User: What surface does this antibody Fv cover on its target, an acyl carrier protein from an unclassified Streptomyces?

Target sequence: MSADTTTRIETEVLGFVKERTGLELGAADDLFATGAVTSLFAMHLVTHVEQTYGVSVTGSLLKLDNFRSASAVAALVTTLRQEP

Starting design: VH: DVQLQESGPSLVKPSQTLSLTCSVTGDSITSDEWSWIRKFPGNRLEYMGFVGINGYTSYNPSLKSRISITRDTSKNQYYLDLNSVTTEDTATYYCANTFYGYWGQGTLVTVSA VL: DIVLTQSPATLSVTPGNSVSLSCRASQSISIFLHWYQQKSHESPRLLIKYANQRVSGIPSRFSGSGSGTDFTLSINSVETEDFGMYFCQQVDEQLVTFGGGTKLEIK

Predicted complex (target, then binder):
């Protein structure tokens, strides 16, 4: 995945986080570091990612670690778009 | 497979602290959020709170003055302490991971003189 | 708090018949509702997540529908092992809450 595509995903996720929580984070920042983001937020983020990128997050990929940062989400989306 | 198992006393006297342990196997407790949920007689469920990935806690406001949820990552365990219990705290207590939908078997705790 | 109202409180059914269980939220929770089954002396078992996504290993006779405030769990051709309590759980960004439950029992 190109750097431009990764950056676009990261920017989208960071925008979603800011809109829902008010946090302004960098792409590698841990979403859960402040306690303002919980597994409930992660459930909303999963749905947002699925709708925005046309992917399905199921099974072992449905882990909070995959949603710990905007960069983690970008990597997950890349993985899901490359699956057969 | 992730498994959760509650342990602790089945009988606690009023005004004492109810202390329970949840043992987690199949996953590290540092990689997720871990909750306590209780079911009262009559099947009413109440979410009590959680300890999160980085050790942050969040508690049901109705319990905030009495509840503490902690963890010991070296034992892969997390704990519930509920202070100043009354007979109204009699319930089945579950440890749970609500993101994945995993629940322990539950342990009945009776608060009685 | 988001209140979840489940109806009916008790549902008596002959095995082989189909049933529907209702969960209504006091405000919109979009699709952020889960359904659990709990049999006597067992752990709650997640059946349906996000209103309509059946969890791996759950029989196809279970299905979920709805969004917003009105949600339904459907069980086609109830089997004897299906008897027990069913409850809904909202997992919107607010405090997690549960419905009062529906007891599914043999008629």

Reply: It covers a helical face including target S39, L40, M43, H44 and T47, with flanking stretches around D30 to T38 and L62 to R68. Every structure and binding effect described here is predicted by computation, not measured. Numbering runs sequentially along each chain.

User: What does heavy-chain F99T, in CDR-H3, do?

Reply: It is predicted to weaken binding. The phenylalanine rests against target S39, A42, M43, L62, K63 and L64, a largely nonpolar patch. Small, polar threonine probably cannot fill that space, though its modelled position is uncertain.

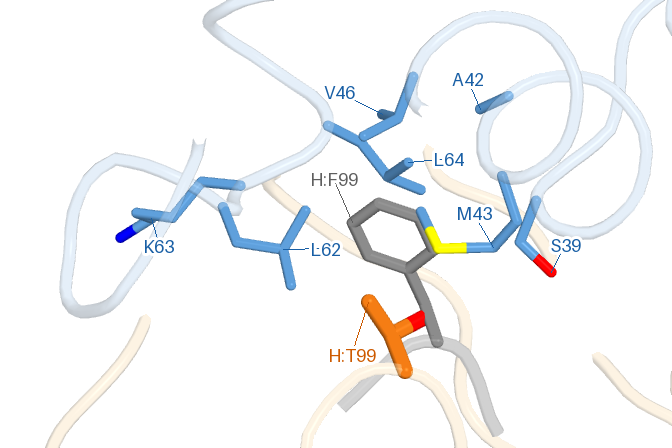
Heavy-chain F99T is shown with the old side chain gray, the new one orange and target residues, including M43, L62 and L64, blue. These views use one predicted model apiece and draw its polar contacts as dashes; only those that persist from model to model count as bonds in the text.

User: And heavy-chain D32M, in CDR-H1?

Reply: Predicted binding is reduced. The aspartate lies against target L64. Methionine might seem a natural partner for leucine, but it has no reliable placement, so the contacts leave the loss unexplained.

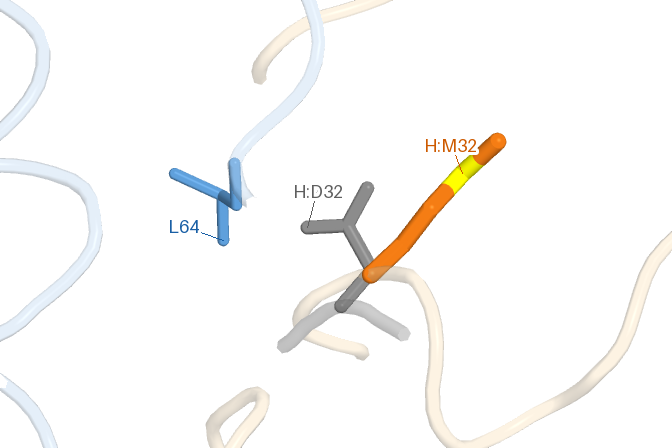
Heavy-chain D32M is laid onto the earlier design's pose beside target L64.

User: How does light-chain V91H, in CDR-L3, fare?

Reply: This design is inferior by the score. Valine meets target L40 and M43, both hydrophobic. Histidine's contacts are uncertain, but its larger, more polar ring may fit poorly there.

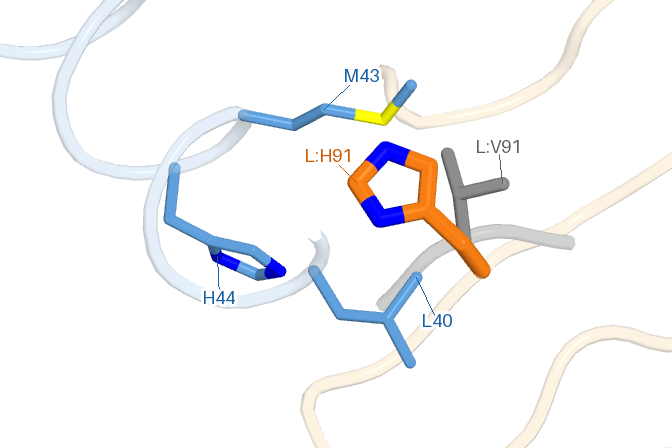
Light-chain V91H appears with target L40, M43 and H44.

User: What about heavy-chain N54W and Y56N, in CDR-H2, with light-chain F32Q, in CDR-L1?

Reply: Predicted binding is greatly reduced. Heavy-chain N54 hydrogen-bonds to target D30 and R68, heavy-chain Y56 covers target T34 and G35, and light-chain F32 leans on target H44 and T47. No dependable arrangement emerges for the replacements. Giving up polar bonds and aromatic packing at once could be costly, but the blame cannot be divided.

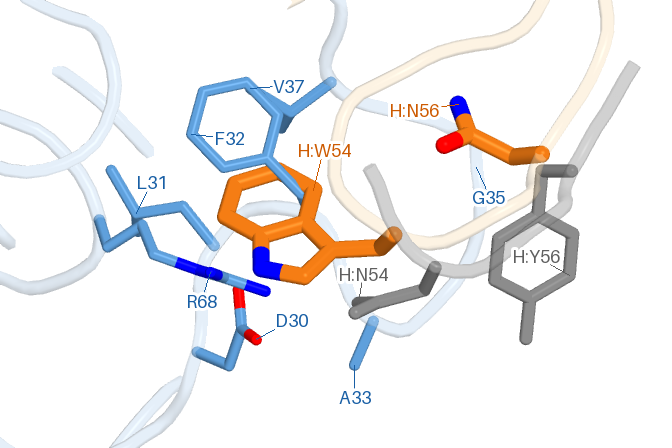
Heavy-chain N54W and Y56N are laid onto the earlier design's pose near target D30, A33, G35 and R68.

User: Suppose heavy-chain I53S, in CDR-H2, comes with light-chain E93I and Q94D, in CDR-L3?

Reply: The combination is predicted to weaken binding. The isoleucine sits against target F32, L64 and R68, while both original light-chain residues only graze target L40. Serine plausibly sacrifices hydrophobic contact, although the new geometry is unclear and the other changes may contribute.

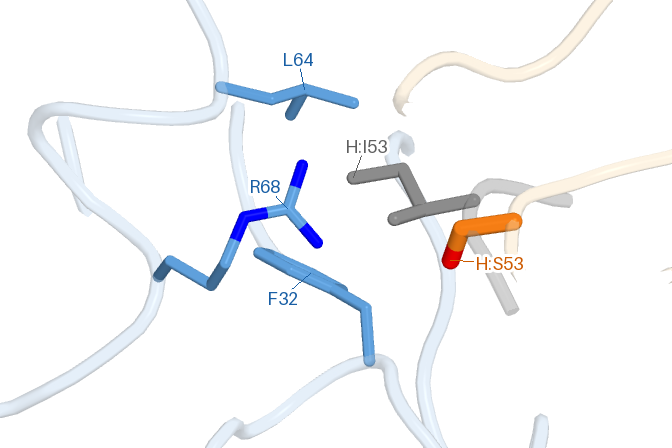
Heavy-chain I53S is drawn with target F32, L64 and R68.

User: How about heavy-chain S31Y, in CDR-H1, with light-chain E93N?

Reply: By the score, this design is inferior. The serine just brushes target L64 and D65, and the glutamate brushes target L40. Neither replacement can be placed with confidence, and such faint original contacts do not explain the drop.

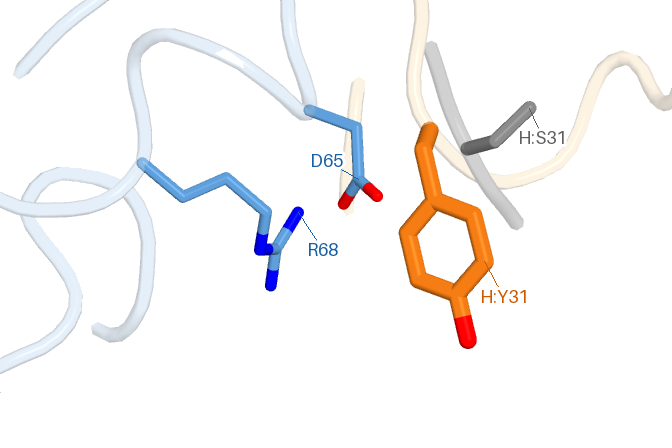
Heavy-chain S31Y is shown near target D65 and R68.

User: What comes of heavy-chain E33D and Y100E, in CDR-H1 and CDR-H3, plus light-chain V91L?

Reply: Predicted binding is reduced. Heavy-chain E33 hydrogen-bonds to both the side chain and backbone of target S39, which a shorter aspartate may struggle to reach. Heavy-chain Y100 lies along target L62 and K63, and light-chain V91 against target L40 and M43. Where the replacements settle is uncertain.

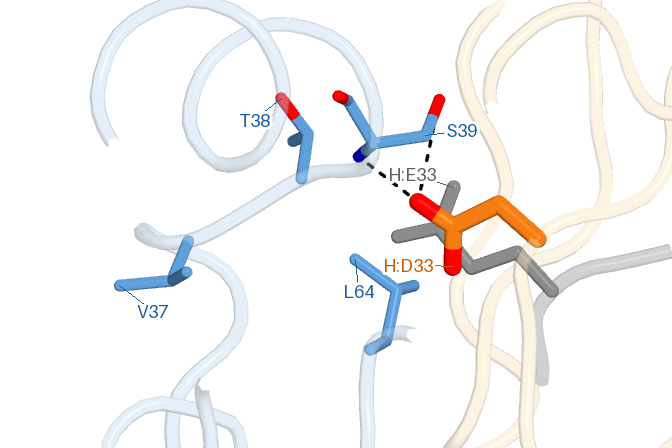
Heavy-chain E33D appears with target T38, S39 and L64.

User: And just heavy-chain E33D with light-chain V91L?

Reply: This pair is also predicted to weaken binding, so the loss does not require Y100E. Again no trustworthy pose emerges. Both changes preserve chemistry but alter size, suggesting that reach toward target S39, fit near target M43, or both are finely tuned. The starting sequence remains the working design.

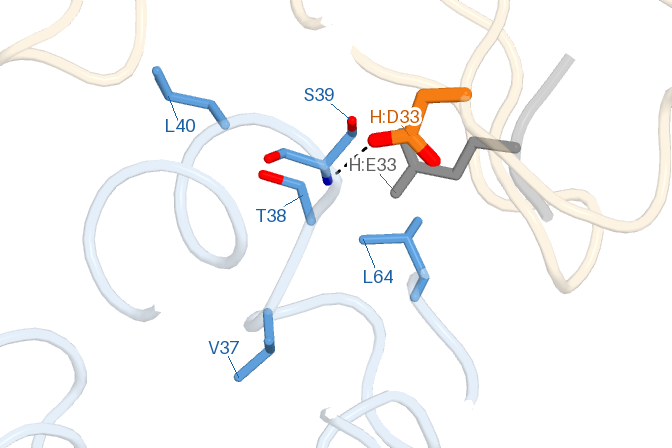
Heavy-chain E33D is drawn beside target T38, S39 and L40.

User: What happens with heavy-chain S31Y and Y100S plus light-chain D92Y, in CDR-L3?

Reply: Predicted binding is improved, and this becomes the working design. Where serine made only glancing contact, heavy-chain Y31 spreads across target D30, F32, L64, D65 and R68 and hydrogen-bonds to D30. Heavy-chain S100 trades the old ring's packing for a hydrogen bond to the backbone of target L62. Light-chain Y92 loses the aspartate's bond to target H44 and only skims that residue and L40.

Nearby, heavy-chain F99 gains target F67, while heavy-chain N54 lets go of target D30. The broad reach of Y31 is a plausible benefit, but no change is isolated, and the same tyrosine was in an inferior design alongside light-chain E93N.

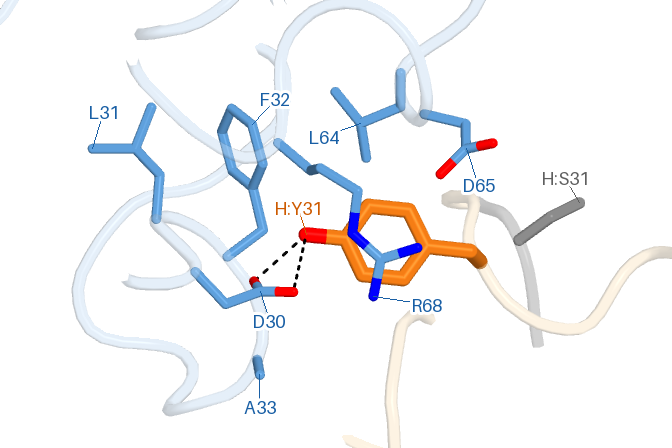
Heavy-chain S31Y is shown with target D30, F32, L64, D65 and R68.

User: What does heavy-chain F99L do?

Reply: It is predicted to weaken binding sharply. The phenylalanine's contacts now include target V46 and F67 as well as the original patch. Leucine has no reliable placement. Since threonine also fares poorly, this site seems to need a large, flat ring, with hydrophobicity alone being insufficient.

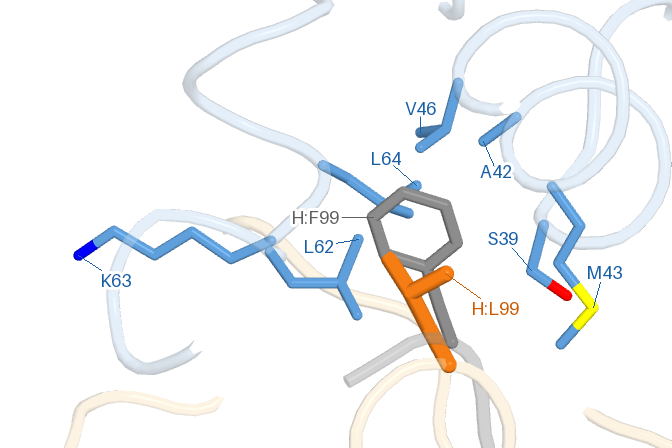
Heavy-chain F99L appears among target A42, M43, V46, L62 and L64.

User: And light-chain V96L, in CDR-L3?

Reply: This design is superior by the score and becomes the working design. The valine, which met target L40 at the start, has no consistent target contact by this stage. Leucine reaches just far enough to brush L40. Extra nonpolar bulk may help, though so light a touch hardly explains the gain.

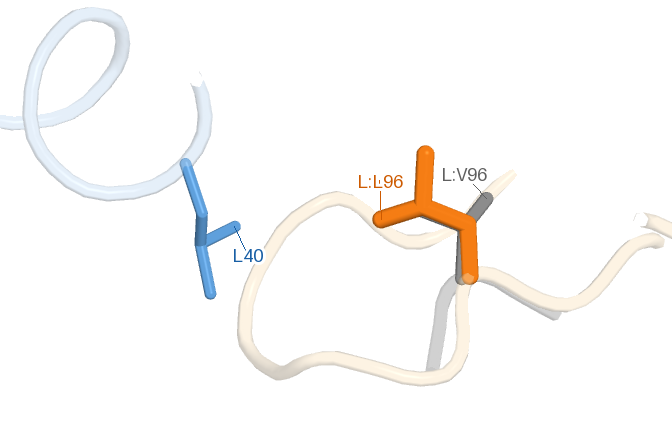
Light-chain V96L is drawn beside target L40.

User: How does light-chain Q53N, in CDR-L2, compare?

Reply: Predicted binding is essentially unchanged. Either amide hydrogen-bonds to target E50, so the shorter side chain apparently does the same job. Light-chain Y50 also picks up target V46, without evident benefit. The working design keeps glutamine.

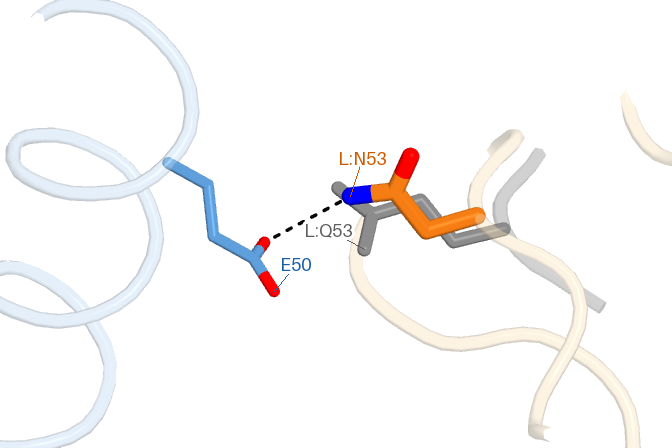
Light-chain Q53N is shown with target E50.

User: What about heavy-chain Y31S and S100E with light-chain Y92F?

Reply: Together they are predicted to weaken binding. Heavy-chain S31 loses the tyrosine's broad contact and its bond to target D30. Heavy-chain E100 exchanges the backbone bond to target L62 for packing there and a salt bridge with target K63. Light-chain F92 is as peripheral as the tyrosine. Elsewhere, light-chain K49 loses its salt bridge with target E50. The new charge pair seems not to offset these losses.

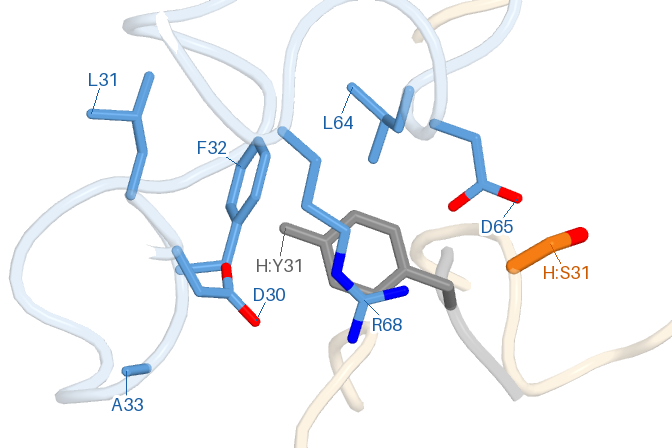
Heavy-chain Y31S appears with target D30, F32, L64, D65 and R68.

User: And heavy-chain N54K?

Reply: The score shows about no change, so the working design stays. Asparagine now hydrogen-bonds to the backbone of target A33, which lysine merely grazes. Heavy-chain S100 also loses its bond to target L62, while heavy-chain I53 gains contact with target F32. The asparagine's bond appears dispensable here.

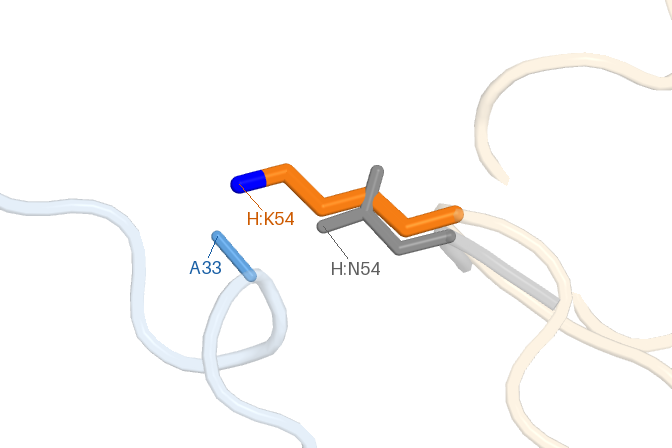
Heavy-chain N54K is drawn next to target A33.

User: What follows from heavy-chain Y31S with light-chain V91T?

Reply: Predicted binding is reduced. The serine touches target D65 and forms a backbone-to-backbone hydrogen bond with it, but gives up the tyrosine's wider coverage. Threonine keeps valine's contact with target M43, while the backbone bond from that position to target H44 disappears. Heavy-chain D27 also loses a salt bridge with target K63. Both designs that remove Y31 fall behind, which suggests it matters, though each carries other changes.

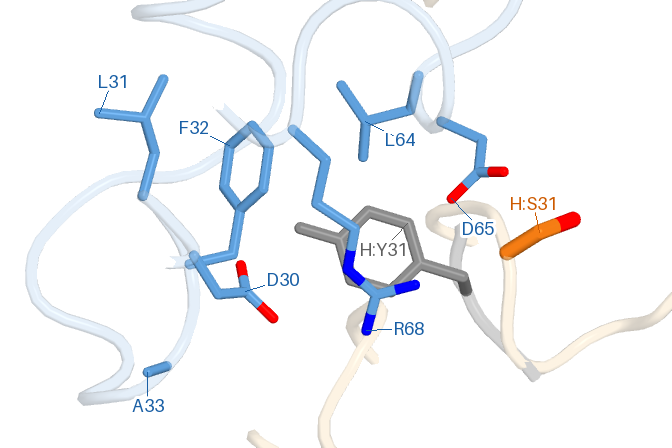
Heavy-chain Y31S is shown near target D30, F32, L64 and D65.

User: How do heavy-chain I53V and light-chain V55E, in CDR-L2, fare?

Reply: The pair is predicted to strengthen binding and enters the working design. The isoleucine by now only skims target F32, A33 and L64, whereas valine settles against F32. Light-chain V55 has no lasting target contact, but the longer, polar glutamate hydrogen-bonds to the backbone of target G59. Light-chain K49 gains contact with target T58 and L62, and light-chain Y50 with target V46. Either change, or both, could supply the gain.

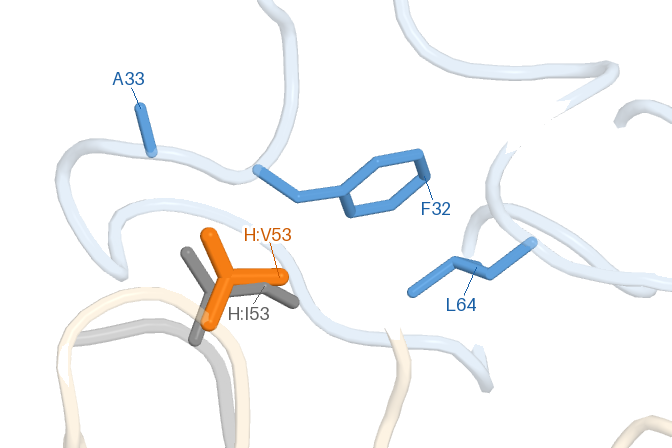
Heavy-chain I53V appears with target F32, A33 and L64.

User: Which design is best overall?

Reply: That last one, which is far superior to the start by the score and has a confidently predicted interface. It carries heavy-chain S31Y, I53V and Y100S, and light-chain V55E, D92Y and V96L.

Final design: VH: DVQLQESGPSLVKPSQTLSLTCSVTGDSITYDEWSWIRKFPGNRLEYMGFVGVNGYTSYNPSLKSRISITRDTSKNQYYLDLNSVTTEDTATYYCANTFSGYWGQGTLVTVSA VL: DIVLTQSPATLSVTPGNSVSLSCRASQSISIFLHWYQQKSHESPRLLIKYANQRESGIPSRFSGSGSGTDFTLSINSVETEDFGMYFCQQVYEQLLTFGGGTKLEIK

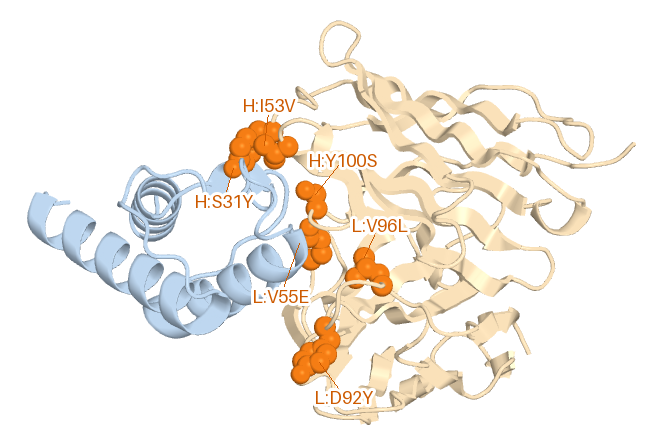
The whole final complex shows the target in pale blue, the binder in pale orange and side chains differing from the start as orange spheres.

User: What does this target want from a binder?

Reply: The predictions most clearly favor phenylalanine at heavy-chain 99, filling the nonpolar patch around target M43, V46, L62, L64 and F67. They also favor compact valine at light-chain 91 against target M43, and leucine at light-chain 96 near target L40.

Combined changes give less certain support to tyrosine at heavy-chain 31 spanning target D30 to R68, glutamate at heavy-chain 33 reaching target S39, and a small hydrophobic residue at heavy-chain 53 against target F32. The same holds for aromatic rings at heavy-chain 56 and light-chain 32, and for polar partners of the target backbone at heavy-chain 100 and light-chain 55. Light-chain 53 accepts either amide facing target E50, and heavy-chain 54 tolerates lysine.

The predictions argue against shrinking heavy-chain F99, or placing methionine at heavy-chain 32 or histidine at light-chain 91. They also caution against shortening heavy-chain E33 while enlarging light-chain V91, and against trading broad aromatic contact for an isolated polar bond.